# Side-chain replacements in a nanobody against a DUF4878 protein

The target is a DUF4878 domain-containing protein from Alcaligenaceae, possibly a single domain of it. The site is largely helical, with hydrophobic and charged side chains bordered by loops carrying acidic residues.

Target sequence: MSFGFFLTACGGSSKPYEKTAIEFIEAMYNGQGDKVQKMIYIPAEELKEPGIEEMVKGKMAAAAHDAKKQADQYGGLKNVTVLESSHDESGKRADVRLALAFKNGPEGSREERVDLIKDGSTWKVNLD

Starting nanobody: QVQLQESGGGLVQAGGSLRLSCAASGRTLSNYIMGWFRQAPGKEREFVAAVLGSGGVFYNADSVKGRFTISRDNAKNTVSLQMNSLKPEDTAVYYCAAVDKDKKVRKENFYWGQGTQVTVSS

Computed backbone of the complex, before any changes:
Amino acid sequence: MSFGFFLTACGGSSKPYEKTAIEFIEAMYNGQGDKVQKMIYIPAEELKEPGIEEMVKGKMAAAAHDAKKQADQYGGLKNVTVLESSHDESGKRADVRLALAFKNGPEGSREERVDLIKDGSTWKVNLD
Amino acid sequence: QVQLQESGGGLVQAGGSLRLSCAASGRTLSNYIMGWFRQAPGKEREFVAAVLGSGGVFYNADSVKGRFTISRDNAKNTVSLQMNSLKPEDTAVYYCAAVDKDKKVRKENFYWGQGTQVTVSS
């Protein structure tokens, strides 16, 4: 009895961490570095260190620039689809797997995985 | 493994310009996120500017935006900081810093130069 297990959410509501993951990937592949950098989780201990926040933000802006260059080779990002997602028992950590389609690229050619942490009432992307 | 050496510091009058240079050895700059930091007497070290990756993306602290320009020369394996419209508040020891781009941006992963003094007189 090995019919594949469907792990995607059923029903009509979007999960907040899925929305955050989609928004993050869209921002990355559209080169929106300012938006990407606001979505990154930085632990409070690291925020106290001089320059850490600025260097993390800069690293993410460069990553978005590069992701856009990759997408542009295929005419740009077309859409992003959630393949599956889950959260831990605490409800404060989540993992989302996404499929990316490019306008002129091979179908099903790219998948991304986004780890998320709930920071207060807001979901942030965890790079650790 | 990367070694950093700053140069170009000195005394300059307010409104003047100065160009700092950071020579890297041991490794190529393309493997590192490069930045400039500064520390004034009695203050914490603060971020000034960073240049990231081969894409030429850079980021400046608000206090120096429009006045300071960071640049990278991969052929010479150097990073420079052009400082224009200098103010007495810019007086500090300026440090070049590097983080391996494959490592987390954390305090223990920074390589630092020795620093170069910049003094801006009024």

All structures and binding effects described here come from computation, and none has been measured. Numbering is sequential along each chain and follows no antibody scheme. Each round modifies the baseline, the best design so far, and only a predicted gain is carried forward.

## Round 1. Positions 104 and 105

Changing lysine 104 to tyrosine and valine 105 to tyrosine in CDR3 is predicted to be damaging. Originally, Lys104 forms a salt bridge with target Asp128, and Val105 rests against target Ile52, Met55 and Val56. The variant cannot be placed reliably, so no new contacts explain the loss.

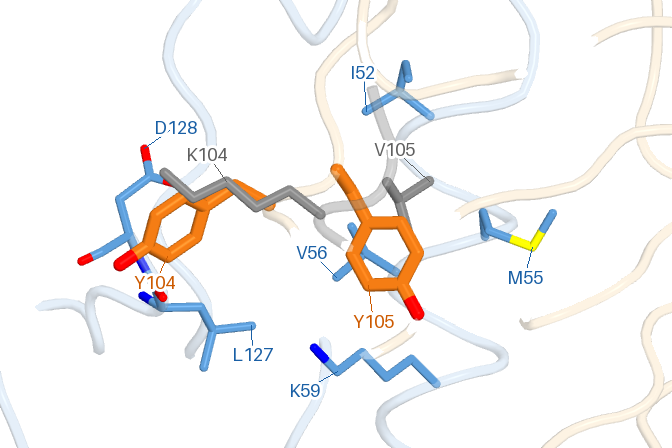
Tyrosines at 104 and 105 near target Ile52, Met55, Val56 and Asp128, with old side chains gray, new ones orange and target residues blue. These views use one predicted model apiece and draw its polar contacts as dashes; only those that persist from model to model count as bonds in the text.

## Round 2. Position 52

Leucine 52 to phenylalanine, in CDR2, gives a predicted gain and enters the baseline. Leucine touches only target Gly58, whereas the ring also reaches Met55, Lys59 and Ala62, probably fitting the flat patch that glycine leaves on the helix. Binder Tyr59 also gains a hydrogen bond to target Gln37.

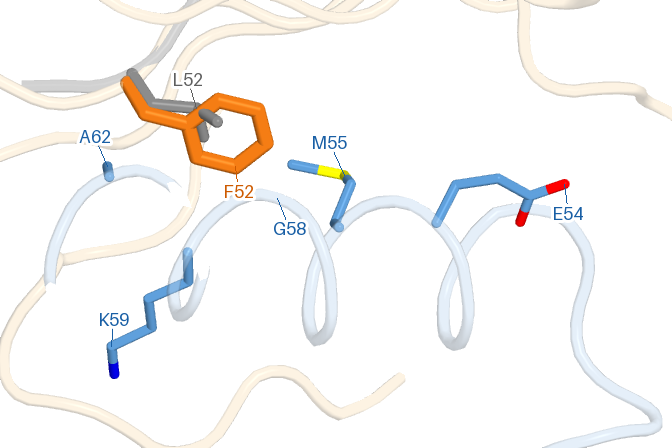
Leucine 52 to phenylalanine beside target Met55, Gly58, Lys59 and Ala62.

## Round 3. Position 103

Lysine 103 to arginine, in CDR3, is predicted to be tolerated and is not retained. Both residues make a backbone hydrogen bond to target Lys59, which plausibly depends little on the side chain.

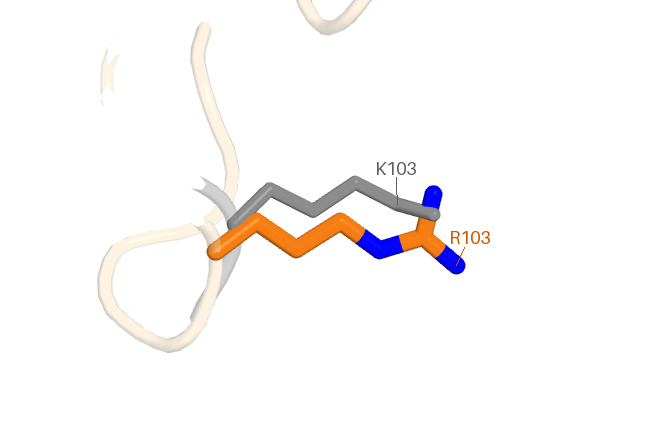
Lysine 103 to arginine, with no target residue near enough to draw.

## Round 4. Positions 33, 52 and 106

Together, isoleucine 33 to valine, phenylalanine 52 to methionine and arginine 106 to lysine produce a predicted loss. In CDR1, Val33 no longer reaches target Lys59, while Met52 gives up target Met55. In CDR3, Lys106 keeps a salt bridge to target Glu46 but loses the one to Asp128. Any of these could contribute.

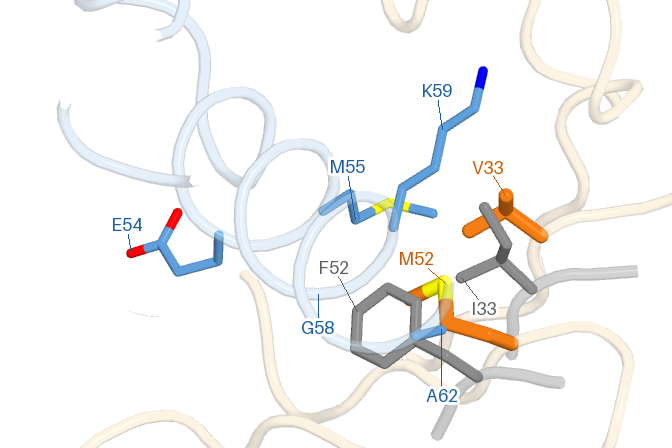
Methionine at 52 and valine at 33 beside target Met55, Gly58 and Lys59.

## Round 5. Positions 52 and 104

Phenylalanine 52 to asparagine with lysine 104 to glutamine is predicted to be damaging. The small, polar Asn52 only grazes the target. Losing the ring's packing may outweigh the new hydrogen bond from Gln104 to the backbone of target Leu127.

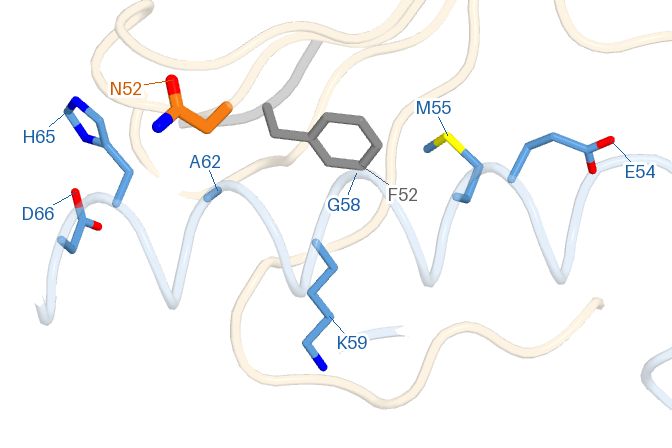
Phenylalanine 52 to asparagine near target Met55, Ala62 and Asp66.

## Round 6. Positions 52 and 106

Pairing phenylalanine 52 to leucine with arginine 106 to asparagine brings a predicted loss. Leu52 leaves target Met55 and Lys59, consistent with round 2. The short, neutral Asn106 also forfeits the salt bridges to target Glu46 and Asp128, which may add to the cost.

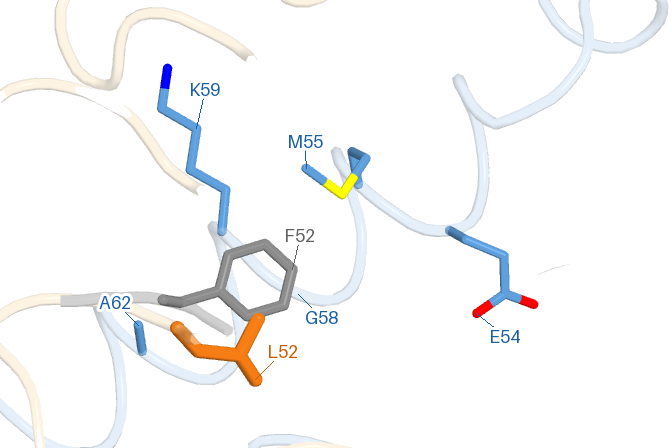
Phenylalanine 52 to leucine beside target Met55, Gly58, Lys59 and Ala62.

## Round 7. Positions 57 and 104

Valine 57 to tryptophan, in CDR2, and lysine 104 to tyrosine leave predicted binding essentially unchanged. Trp57 extends from target Ala62 to Ala61 and His65, and Tyr104 hydrogen-bonds to the backbone of target Leu127 and Asp128. Binder Tyr59, however, loses its contacts with target Gln37 and Gly58, perhaps offsetting these additions.

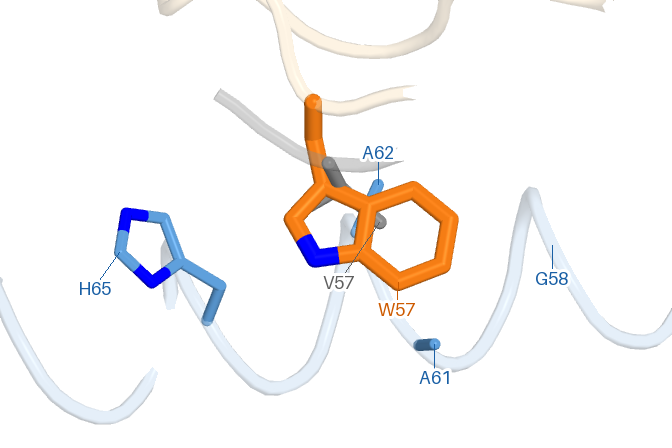
Valine 57 to tryptophan near target Ala61, Ala62 and His65.

## Round 8. Positions 33 and 52

Isoleucine 33 to alanine with phenylalanine 52 to tyrosine is predicted to be damaging. Tyr52 preserves the ring's contacts and adds a hydrogen bond to the backbone of target Met55, but Ala33 loses target Met55 and Lys59. Either that lost packing or the cost of burying a hydroxyl could be responsible.

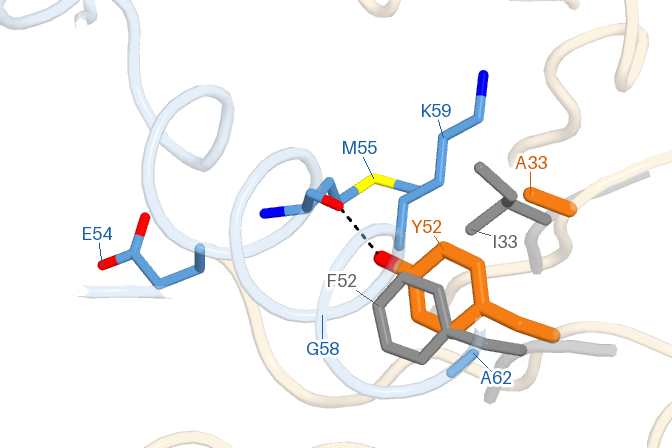
Tyrosine at 52 and alanine at 33 near target Met55, Gly58 and Lys59.

## Round 9. Position 105

On its own, valine 105 to phenylalanine causes a predicted loss. The ring adds target Ile52 and Lys59 to valine's contacts, but binder Lys103 and Tyr59 lose their hydrogen bonds. Its bulk may displace the surrounding interface, a reading compatible with round 1.

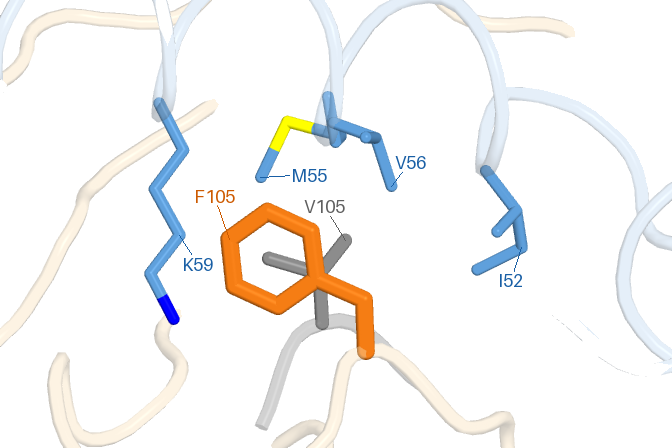
Valine 105 to phenylalanine among target Ile52, Met55, Val56 and Lys59.

## Round 10. Positions 59 and 103

Tyrosine 59 to phenylalanine, in CDR2, with lysine 103 to arginine is predicted to be tolerated, and the baseline stands. Without a hydroxyl, Phe59 trades the hydrogen bond to target Gln37 for packing against Gln37 and Lys57. Arg103 preserves the backbone bond to target Lys59.

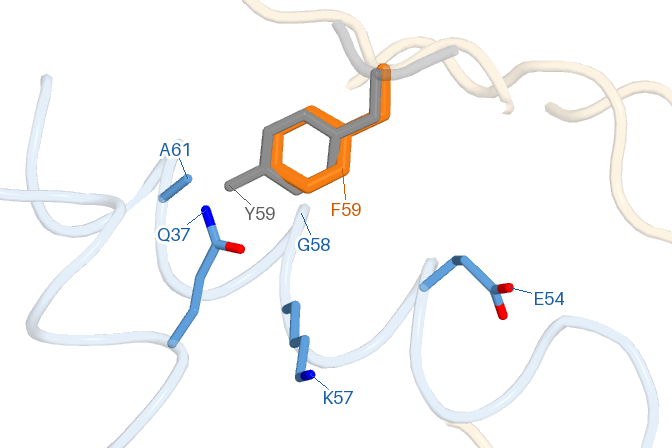
Tyrosine 59 to phenylalanine near target Gln37, Lys57 and Gly58.

## Round 11. Positions 53, 57 and 104

The combination of glycine 53 to threonine, valine 57 to tyrosine and lysine 104 to threonine is predicted to be advantageous and becomes the baseline. Tyr57 adds contact with target Ala61, and Thr104 hydrogen-bonds to target Asp128. Thr53 makes no persistent contact, although its CDR2 neighbour Ser54 gains hydrogen bonds to target Asp66 and the Ala62 backbone. No single replacement can be credited.

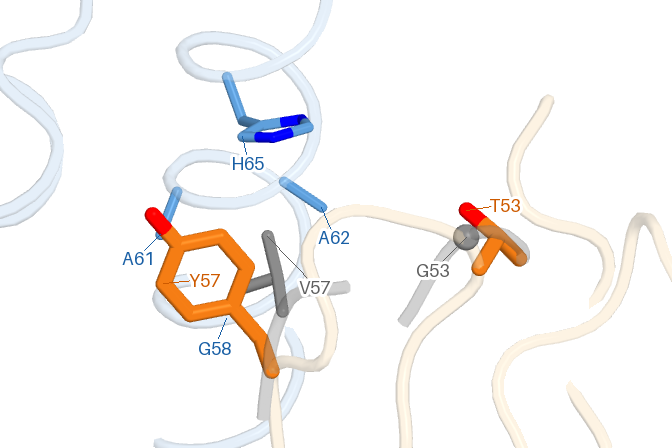
Tyrosine at 57 and threonine at 53, with target Ala61, Ala62 and His65.

## Round 12. Position 55

Glycine 55 to asparagine, in CDR2, results in a predicted loss. Asn55 gains a hydrogen bond to target Asp66, but framework Phe37 and Phe47 lose contact with target Pro50. The new bond may come at the price of a less favorable seating of the nanobody.

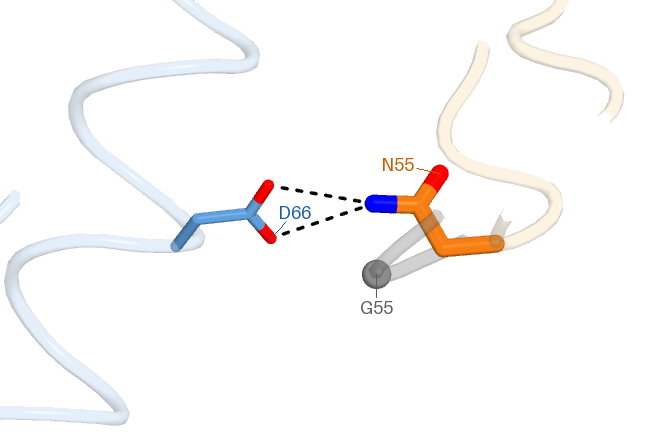
Glycine 55 to asparagine near target Asp66, with the old binder superimposed on the new pose.

## Round 13. Positions 33 and 53

Isoleucine 33 to aspartate and threonine 53 to glycine yield a predicted gain, and both are kept. Asp33 exchanges packing against target Met55 and Lys59 for a salt bridge to that lysine, while framework Glu44 and Arg45 engage target Pro50. Binder position 53 lacks a stable contact either way. Charge pairing is a plausible explanation, although the restored glycine could also relax the loop.

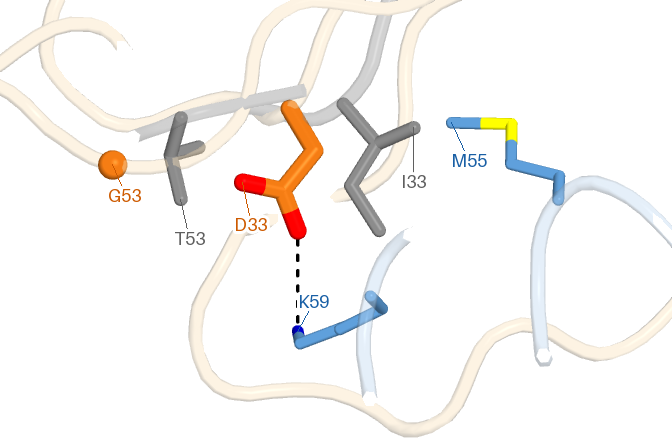
Aspartate at 33 and glycine at 53, with target Met55 and Lys59.

## Round 14. Positions 57 and 106

Tyrosine 57 to phenylalanine with arginine 106 to leucine is predicted to be damaging. Phe57 retains target Ala61, Ala62 and His65, whereas Leu106 loses target Pro43 and the salt bridge to Asp128. The contacts point toward the missing arginine, though its effect is not isolated.

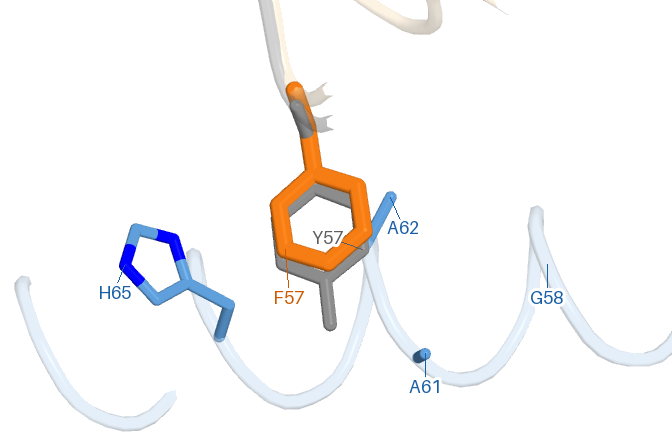
Tyrosine 57 to phenylalanine beside target Ala61, Ala62 and His65.

## Round 15. Positions 35 and 59

Glycine 35 to tyrosine, in CDR1, and tyrosine 59 to phenylalanine lead to a large predicted loss. Tyr35 presses against target Met55, framework Phe47 loses target Gly51 and Met55, and Phe59 cannot hydrogen-bond to target Glu54. Because Phe59 is tolerated in round 10, crowding by Tyr35 seems likely, but the baseline and the hydroxyl's partner have since changed.

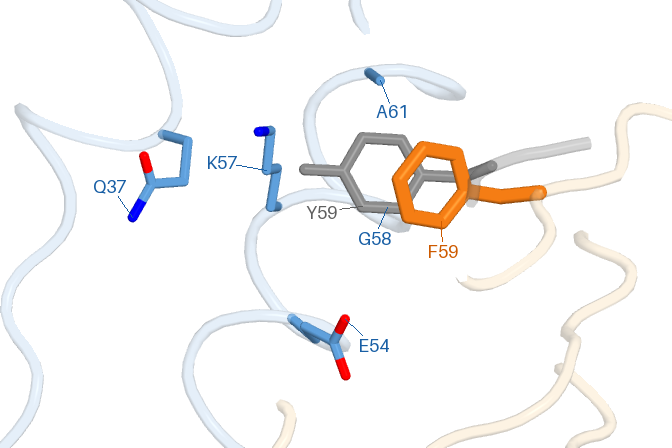
Tyrosine 59 to phenylalanine near target Gln37, Glu54 and Gly58.

## Round 16. Positions 101 and 107

Changing lysine 101 to methionine and lysine 107 to alanine in CDR3 is predicted to be advantageous, and both join the baseline. Met101 loses the backbone hydrogen bond to target Lys59. Ala107 keeps its backbone bond to target Glu46 and its packing against Glu49, but gives up the Glu49 salt bridge. These contacts do not explain the gain.

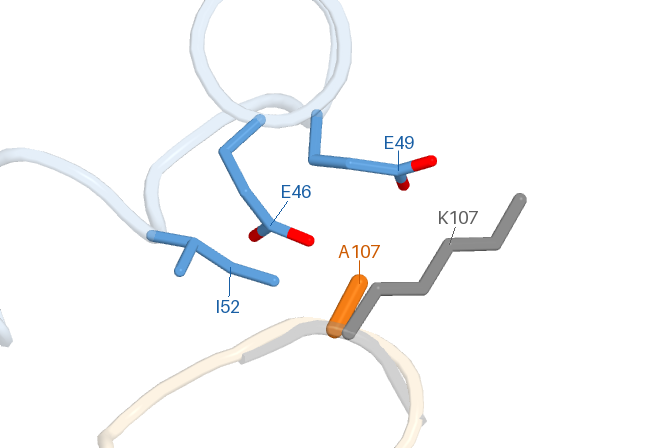
Lysine 107 to alanine near target Glu46, Glu49 and Ile52.

## Round 17. Positions 99 and 110

Valine 99 to leucine with phenylalanine 110 to leucine, both in CDR3, is predicted to be neutral and is not adopted. Leu99 settles against target Met55, and as Leu110 lets go of target Ile52, binder Val105 takes it up. Hydrophobic contact appears simply to be redistributed.

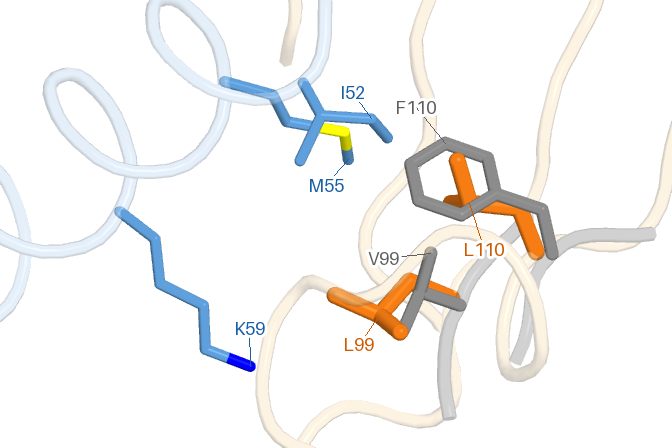
Leucines at 99 and 110 near target Ile52, Met55 and Lys59.

## What the predictions favor

The best design comes from round 16, with a large predicted gain over the start and a confidently modelled interface. It carries the new residues Asp33, Phe52, Tyr57, Met101, Thr104 and Ala107.

Final nanobody: QVQLQESGGGLVQAGGSLRLSCAASGRTLSNYDMGWFRQAPGKEREFVAAVFGSGGYFYNADSVKGRFTISRDNAKNTVSLQMNSLKPEDTAVYYCAAVDMDKTVRAENFYWGQGTQVTVSS

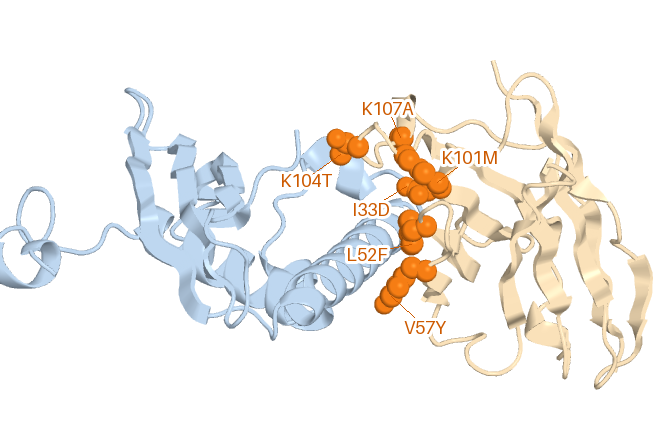
The final complex, with the target pale blue, the binder pale orange and side chains that differ from the start as orange spheres.

The predictions favor a hydrophobic enclosure around target Met55, formed by binder Phe37, Phe47, Phe52, Val105 and Phe110. Phenylalanine at 52 has the clearest support, as the only replacement to give a gain alone. Along the helix, Tyr57 covers target Ala61, Ala62 and His65, and Tyr59 lies against target Glu54 and Gly58.

Around this core, the favored designs pair an acid at binder position 33 with target Lys59, and arginine at 106 with target Asp128. Every variant lacking that arginine fares worse, although each also carries other replacements. Not every salt bridge appears necessary, since the best design dispenses with the lysines at 104 and 107.

The predictions argue against aromatic bulk at binder position 105 and probably at 35, against asparagine in place of binder Gly55, and against removing the ring at 52. They favor a compact hydrophobic residue at 105, and additions that leave the neighbouring packing and hydrogen bonds largely intact.